# Reading the interface between a minibinder and a four-helix bundle

The target is a four-helix bundle protein from Cyclobacteriaceae, possibly one domain of a longer chain. Its site is a broad, mostly helical surface with aliphatic, aromatic and charged side chains. The binder has 84 residues in three helices.

Target sequence: MKRKRWNEFIAFFSKENHLETSIRYLEASIEYLKIWTMHNFKELKVWQKSVDMAVKIYSVTKSYPNEEKFGLISQMRRAGVSIPSNIAEGCAKTSNKSFVNSLEVSLGESFELETQMIISERIGILDNTTARELESDLSEIQKMIMGLKSSIEAKS

Starting binder: MTEFERMYERMTPAQKARHDALYKEGQSLLYQLLLLEAVRKAMGDDASEEDRRAYRRRLRRVLGKARRFFQRLVRFLDEVERTQ

Predicted starting complex, target first:
Amino acid sequence: MKRKRWNEFIAFFSKENHLETSIRYLEASIEYLKIWTMHNFKELKVWQKSVDMAVKIYSVTKSYPNEEKFGLISQMRRAGVSIPSNIAEGCAKTSNKSFVNSLEVSLGESFELETQMIISERIGILDNTTARELESDLSEIQKMIMGLKSSIEAKS
Amino acid sequence: MTEFERMYERMTPAQKARHDALYKEGQSLLYQLLLLEAVRKAMGDDASEEDRRAYRRRLRRVLGKARRFFQRLVRFLDEVERTQ
């Protein structure tokens, strides 16, 4: 039963040519991966919080001046997305050392984002109240990444 | 005991190792795809061409990984079923 649905899905996957088709593949892939992982899926709180941060950066940078389109807007969005992306990639690693390395890359991206937020505030395109809220959220994420890293290192 | 738990219990040690690696890879892909879904919604319909291009590039890369993963998963499940 479950295997038959996988075979049909794989056959459907074979012809990807358009963005609309890619979105359908994204949604279907999520559904099948939820089924595959359902028996022992573990949600990482730091991953979820870092996704929320990345989304918030998109919202905040929408109000940035257009001349930052290829500057701070692009760079902050890239850095924000890279935090949860590196955590997710770390989950596939077979060794604790490799997982810790992925977490260290993620932490580095968080410091890059923090620097960009400070610059945005200093040049006057990010208001002080929003900057303090973002810094508080980012600091919590950094502490959670460091805590997870330390936990894995203690077991090795 | 579920049908999956019975299948897993009958796996050889080598099959269990392959299953566990596929499970970790599946978890990683799920996180990556959920992140892409969240980013698409955050960009909205009025995203810049640069944002759309960066998104399409990342989406294509992750979907390529997912496709190869599903091919390996189906092959693995077929092998397990044949040996049980």
């Amino acid at each position: 039963m479950k295997r038959k649905r996988w075979n049909e899905f794989i056959a459907f996957f074979s012809k990807e040519n358009h963005l609309e088709t890619s979105i359908r593949y994204l949604e279907a892939s999520i559904e099948y991966l939820k089924i595959w992982t359902m028996h022992n899926f573990k949600e990482l709180k730091v991953w979820q919080k870092s996704v929320d941060m990345a989304v918030k950066i998109y919202s905040v940078t929408k109000s940035y001046p257009n001349e930052e389109k290829f500057g701070l807007i692009s760079q902050m969005r890239r850095a924000g997305v890279s935090i949860p992306s590196n955590i997710a990639e770390g989950c596939a690693k077979t060794s604790n050392k490799s997982f810790v390395n992925s977490l260290e890359v993620s932490l580095g991206e968080s410091f890059e984002l923090e620097t960009q937020m400070i610059i945005s505030e200093r040049i006057g395109i990010l208001d002080n109240t929003t900057a303090r809220e973002l810094e508080s959220d980012l600091s919590e994420i950094q502490k959670m990444i460091m805590g997870l890293k330390s936990s894995i290192e203690a077991k090795s | 005991m579920t049908e999956f738990e019975r299948m897993y219990e009958r796996m050889t040690p080598a099959q269990k190792a392959r299953h566990d690696a596929l499970y970790k890879e599946g978890q990683s892909l799920l996180y990556q795809l959920l992140l892409l879904e969240a980013v698409r919604k955050a960009m909205g319909d009025d995203a810049s061409e640069e944002d759309r291009r960066a998104y399409r590039r990342r989406l294509r890369r992750v979907l390529g990984k997912a496709r190869r993963f599903f091919q390996r998963l189906v092959r693995f499940l077929d092998e397990v079923e044949r040996t049980q």

Every structure and binding effect here is computed rather than measured, reflecting how a structure prediction model judges the interface. Each step mutates the reference, meaning the best binder so far, and mutated residues always belong to the binder.

## Helix 2 and its neighbors

The first step combines Lys24→Ser, Ser28→Arg, Glu37→Arg and Leu63→Val. Lys24 grazes target residues 91–94, Ser28 hydrogen-bonds to the backbone of target Ala88, Glu37 meets target Ile30, and Leu63 rests on target Ser22 and Tyr25. Predicted affinity decreases sharply. No reliable pose emerges, so the cause is unclear, though arginine may be too large for position 28.

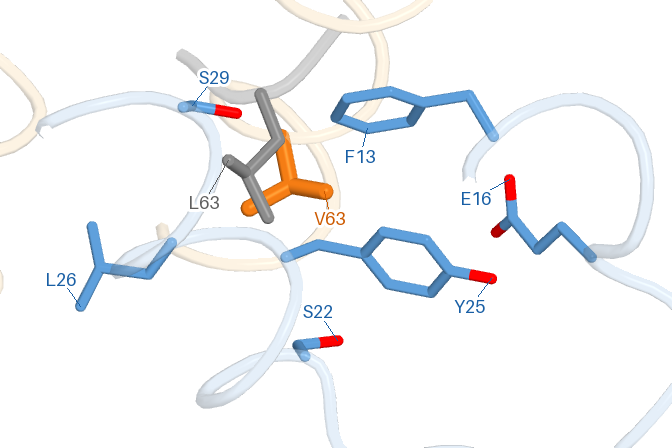
Leu63→Val near target Ser22, Tyr25 and Leu26, with the old side chain gray, the new one orange and target residues blue. Here and below, any dashes link polar atoms that lie close in one sampled model; only those that persist from model to model count as bonds in the text.

Next come Asp46→Gln, in a loop skimming target Lys62, and Glu50→Arg, beside target Phe70. Predicted affinity is essentially unchanged, and the reference stays. Arg50 keeps its contact and adds a hydrogen bond to target Ser74, which may offer little over bonding to water.

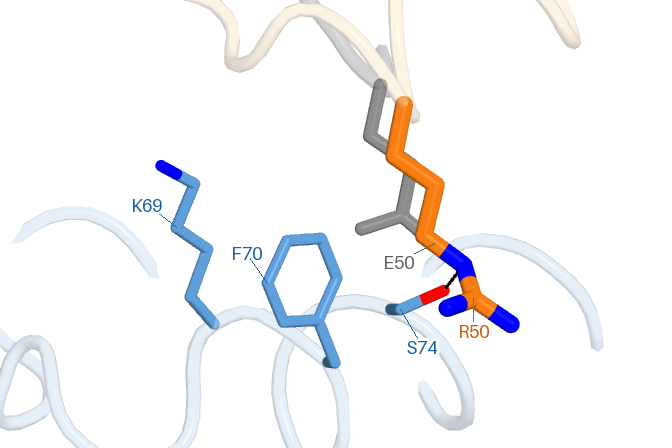
Glu50→Arg with target Lys69, Phe70 and Ser74.

Tyr23→Leu, Ser28→Asp, Tyr31→Glu and Ala42→Ser all alter helix 2. The first three original residues hydrogen-bond to the target backbone, Tyr31 also nestles among target Phe41, Leu44 and Trp47, and Ala42 touches target Val55 and Tyr58. The set is computed to be unfavorable. In a different pose, Leu23 finds target Ile30, Leu33 and Lys34, while the other three lose steady contact. Charged carboxylates probably suit these packed positions poorly.

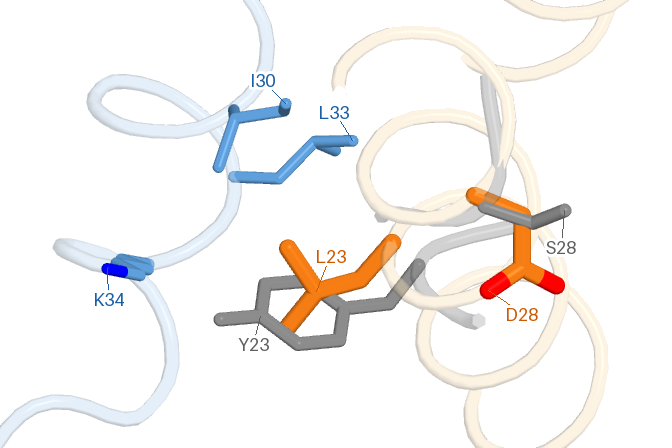
Tyr23→Leu and Ser28→Asp with target Ile30, Leu33 and Lys34, the old binder overlaid on the new pose.

Ser28→Met and Ala42→Trp replace small residues lying against target Cys91 and Ala92, and target Val55 and Tyr58, respectively. This variant is expected to be a much weaker binder. It cannot be placed with confidence, perhaps because one or both sites lack room.

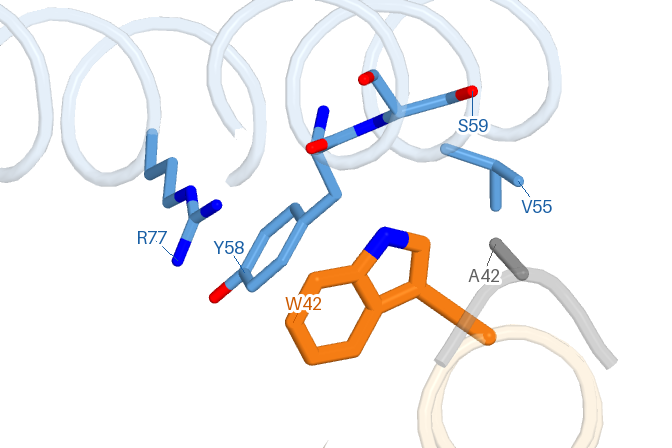
Ala42→Trp with target Val55, Tyr58, Ser59 and Arg77.

Leu35→Phe changes a residue seated among target Val51, Pro84 and Ser85, and Arg67→Met one lying on target Phe13. The pair is predicted to diminish binding greatly. Again the pose is uncertain; a rigid ring may not fit where leucine does.

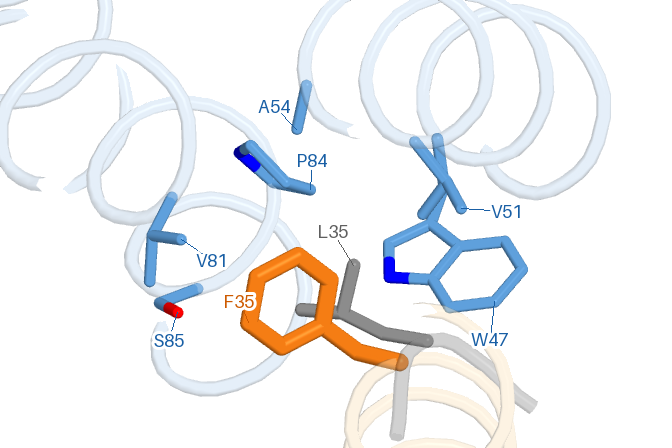
Leu35→Phe with target Trp47, Val51, Pro84 and Ser85.

Leu35→Ala shortens that same residue, alongside Leu33→Ala, whose leucine covers target Leu26, Ser29 and Ile30. Predicted affinity decreases steeply. Ala33 retains only target Ile30, and Ala35 scarcely reaches target Trp47 and Val51. Lost hydrophobic packing is a likely cause, though this step cannot say at which position.

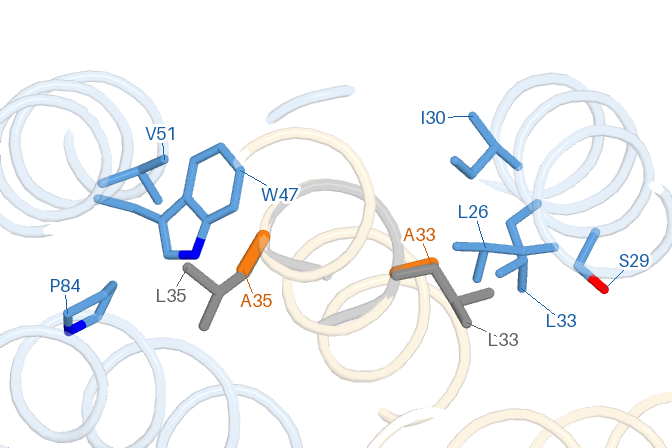
Leu35→Ala and Leu33→Ala with target Leu26, Ile30, Val51 and Pro84.

His19→Ala removes a ring touching target Trp36, while Glu37→Arg reverses a charge beside target Ile30. The design is predicted to bind more tightly and becomes the reference. The pose shifts: Ala19 has no steady contact, and Arg37 lies along target Leu19 and Ile23, forming a salt bridge with target Glu20. Better charge pairing may contribute. Glu37→Arg also appears in the first step, where its companions may have masked a benefit.

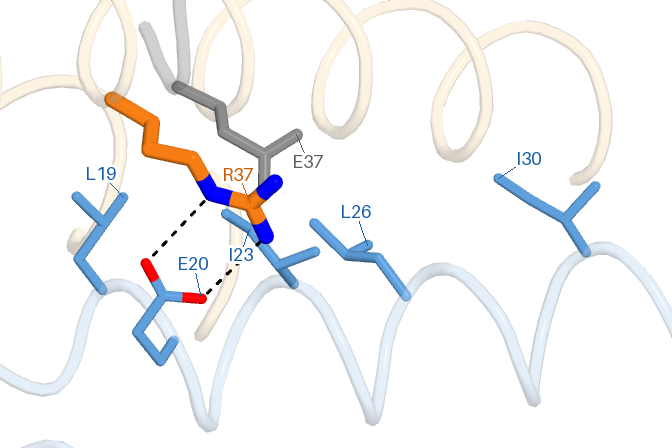
Glu37→Arg with target Leu19, Glu20, Ile23 and Ile30.

## Packed side chains and outlying salt bridges

Leu35→Ile reshapes the residue against target Val51, Val81, Pro84 and Ser85, and Asp51→Asn neutralizes the salt-bridge partner of target Arg77. Together they are computed to be strongly unfavorable. Ile35 trades the two valines for target Trp47, and Asn51 hardly reaches the arginine. Either altered branching or lost charge could be responsible.

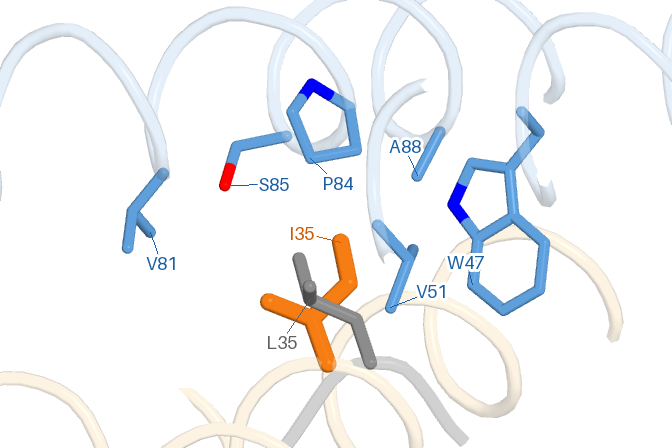
Leu35→Ile with target Trp47, Val51, Val81 and Pro84.

Ala42→Tyr, facing target Val55 and Tyr58, comes with Asp51→Glu, facing target Arg77. The variant is predicted to bind far more weakly. Both residues keep their partners, so their own contacts do not explain this. Added bulk may displace neighbors, since binder Glu50 loses target Phe70 and binder Arg58 loses target Val81.

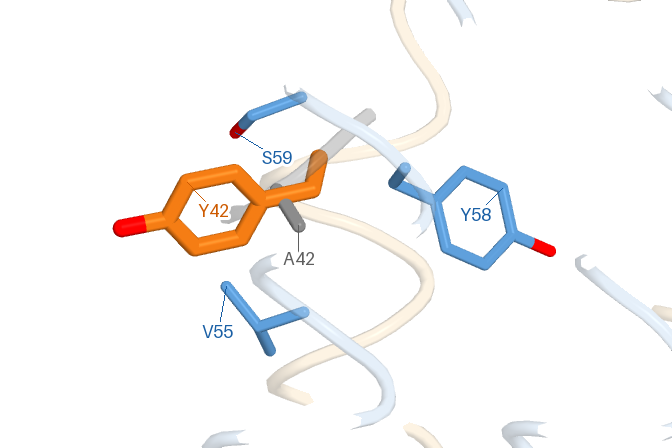
Ala42→Tyr with target Val55, Tyr58 and Ser59.

On helix 3, Gln71→Tyr replaces a contact with target Ile10, and Asp78→Asn a salt bridge with target Arg3. Predicted affinity decreases. Neither new residue holds a steady contact, and binder Arg40 loses its distant salt bridge to target Glu20, so the cause need not be local.

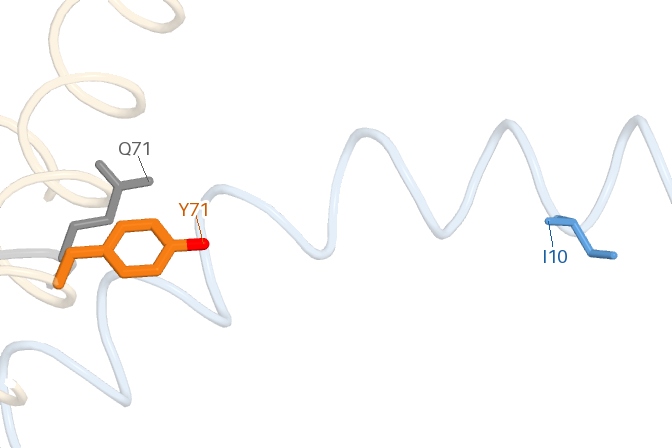
Gln71→Tyr with target Ile10.

Ala19→His restores histidine where alanine has no steady partner, while Gln27→Gly removes a hydrogen bond to target Asn40. The pair is computed to be roughly neutral and is not kept. His19 touches target Leu33 and bonds to its backbone, possibly offsetting Gly27, which only brushes target Ile30.

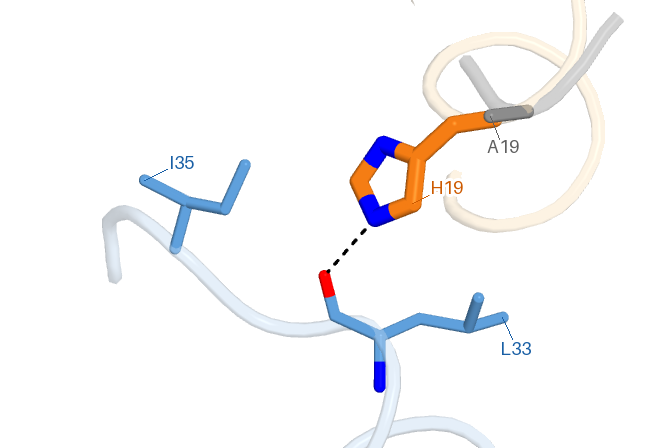
Ala19→His with target Leu33 and Ile35.

## Along the target helix from Leu26 to Trp36

The next step joins Phe4→Leu, Ala21→Pro, Leu33→Lys and Ala66→Ile. Phe4 touches target Tyr32, Leu33 and Ile35, and Ala21 grazes target Thr94. Binder Leu33 lies on target Leu19, Ser22, Ile23 and Leu26, and Ala66 on target Phe13. The combination is predicted to boost binding, and all four carry forward. In a shifted pose, Leu4 and binder Leu22 meet target Trp36, while Lys33 hydrogen-bonds to target Ser29 and the backbone of target Leu26. Pro21 and Ile66 keep the earlier partners. Covering the tryptophan may help, but no mutation is isolated.

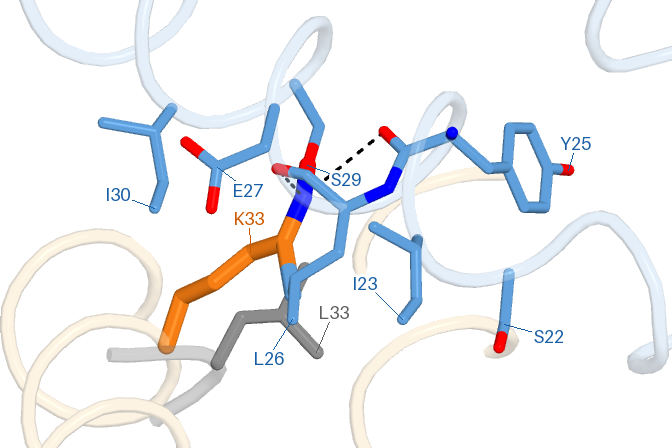
Leu33→Lys with target Leu26, Ser29 and Ile30.

Tyr8→Gln, Arg56→Glu, Leu73→Val and Asp78→Glu follow. Tyr8 contacts target His39, Arg56 skims target Leu19, Leu73 sits against target Trp6 and Trp36, and Asp78 pairs with target Arg3. A weaker binder is expected. The pose shifts, Gln8 meets target Ile35, and the other three make little or no contact. Binder Leu4 and Leu22 also leave target Trp36, again suggesting that covering this ring matters.

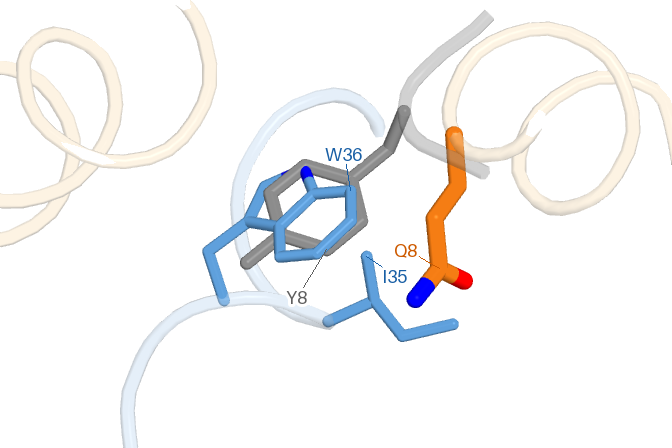
Tyr8→Gln with target Ile35 and Trp36, the old binder overlaid on the new pose.

Lys33→Ala removes the hydrogen bonds to target Leu26 and Ser29, and Asp78→Ala the salt bridge to target Arg3. Predicted affinity increases, making this the reference. Ala33 touches target Ile30, and Ala78 only grazes the arginine. Binder Leu30 and Arg37 now reach target Ile30 too, and binder Leu36 reaches target Leu26, so a small residue at 33 may let the helices settle together. In hindsight, Leu35→Ala seems the likelier liability in the earlier alanine pair.

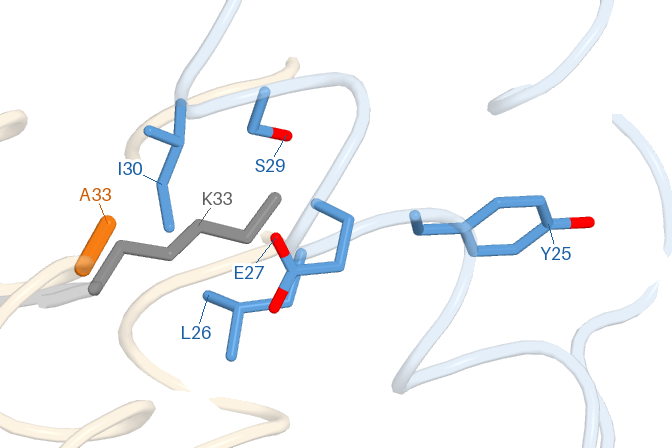
Lys33→Ala with target Leu26, Ser29 and Ile30.

## The target-facing sides of helices 2 and 3

Gln27→Gly now accompanies Leu35→Ala. Gln27 rests on target Phe41 and bonds to the backbone of target Lys42, while Leu35 contacts target Val51, Pro84 and Ser85. The pair is predicted to diminish binding severely. Both replacements make only glancing contact, and binder Tyr31 loses its hydrogen bond to target Leu44, suggesting that the surrounding patch loosens.

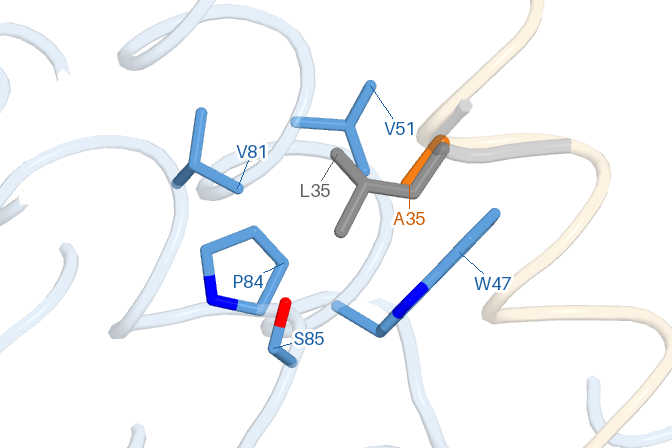
Leu35→Ala with target Trp47, Val51, Pro84 and Ser85.

Ala33→Leu, Ser48→Trp, Tyr55→Ile and Arg67→Leu replace residues touching target Ile30, Lys69, Ile23 and Phe13, respectively. This design is predicted to bind more weakly. Binder Leu33 and Trp48 add partners and Leu67 keeps its own, but Ile55 leaves target Ile23. Binder Leu36 also loses target Leu26, and binder Arg58 its bond to target Ser85. Local gains apparently cost fit elsewhere.

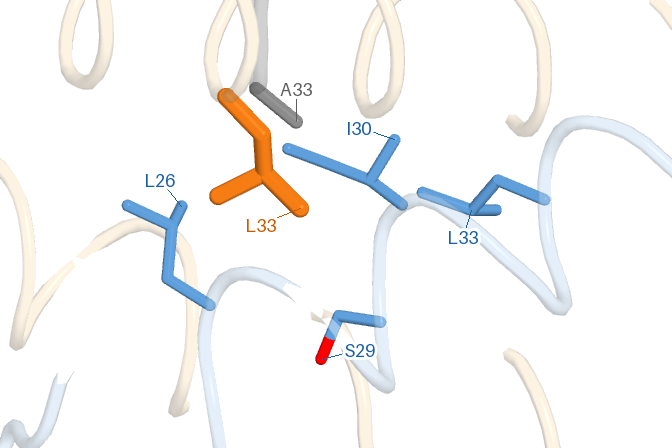
Ala33→Leu with target Leu26, Ser29, Ile30 and Leu33.

Tyr23→Phe removes a hydroxyl from a ring beside target Trp36, and Arg67→His alters the contact with target Phe13. The result is computed to be unfavorable. Phe23 adds target Met38 and His67 moves to target Ile10, while binder Leu22 and Leu30 lose packing against target Trp36 and Phe41, respectively. Those indirect losses may outweigh the gains.

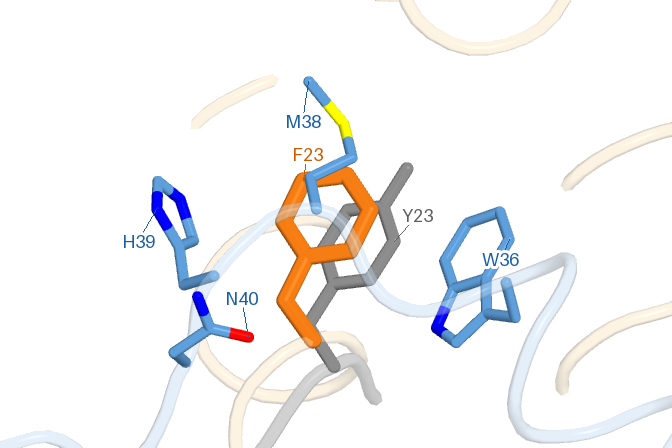
Tyr23→Phe with target Trp36, Met38, His39 and Asn40.

Tyr31→Arg, Leu35→Ala, Glu49→Asp and Arg58→Ala arrive together. Tyr31 sits among target Phe41, Leu44 and Trp47, Leu35 against target Val51 and Pro84, and Arg58 against target Val81 and Ser85; Glu49 has no steady partner. Predicted affinity decreases greatly. None of the replacements holds a steady contact, probably because several neighboring anchors vanish at once.

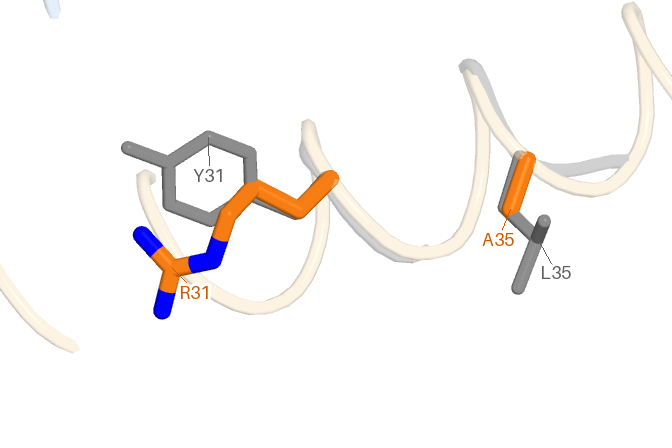
Tyr31→Arg and Leu35→Ala, the old binder overlaid on the new pose.

## The whole interface

The best design is the reference carrying Phe4→Leu, His19→Ala, Ala21→Pro, Leu33→Ala, Glu37→Arg, Ala66→Ile and Asp78→Ala. It is predicted to bind far more tightly than the start, with a confidently modelled interface.

Final binder: MTELERMYERMTPAQKARADPLYKEGQSLLYQALLLRAVRKAMGDDASEEDRRAYRRRLRRVLGKIRRFFQRLVRFLAEVERTQ

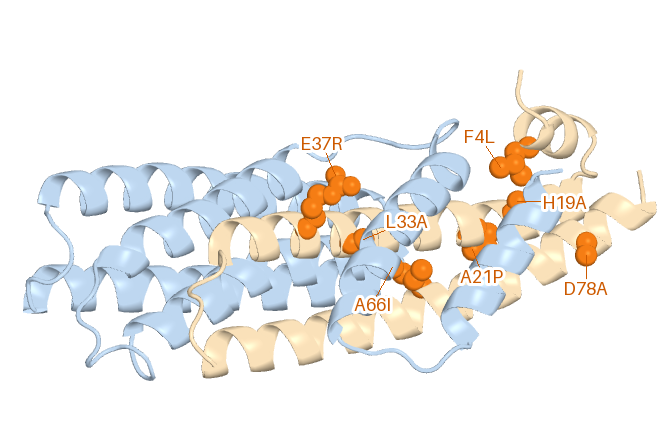
The final complex, with the target pale blue, the binder pale orange and side chains that differ from the start as orange spheres.

The predictions favor a closely fitted hydrophobic face on binder helix 2. Tyr31 offers a ring to target Phe41 and Trp47 and hydrogen bonds to the nearby backbone, while Leu35 fills the space by target Val51 and Pro84. Every variant replacing Leu35 is predicted to bind far more weakly, although none changes it alone. Small residues appear preferred at binder positions 28 and 42 and, in the final setting, at 33.

Around this center, the predictions favor covering target Trp36 with binder Leu4, Leu22, Tyr23 and Leu73, and keeping binder Arg67 on target Phe13. Binder Asp51 pairs with target Arg77, binder Arg58 bonds to target Ser85, and binder Arg37 ends up paired with target Glu27, whereas the salt bridge from position 78 appears dispensable.

The computed outcomes argue against charge at binder position 31, bulk at 28 or 42, reshaping Leu35, and extra contacts that come at the expense of neighboring ones. Because every step combines mutations, these preferences remain inferences.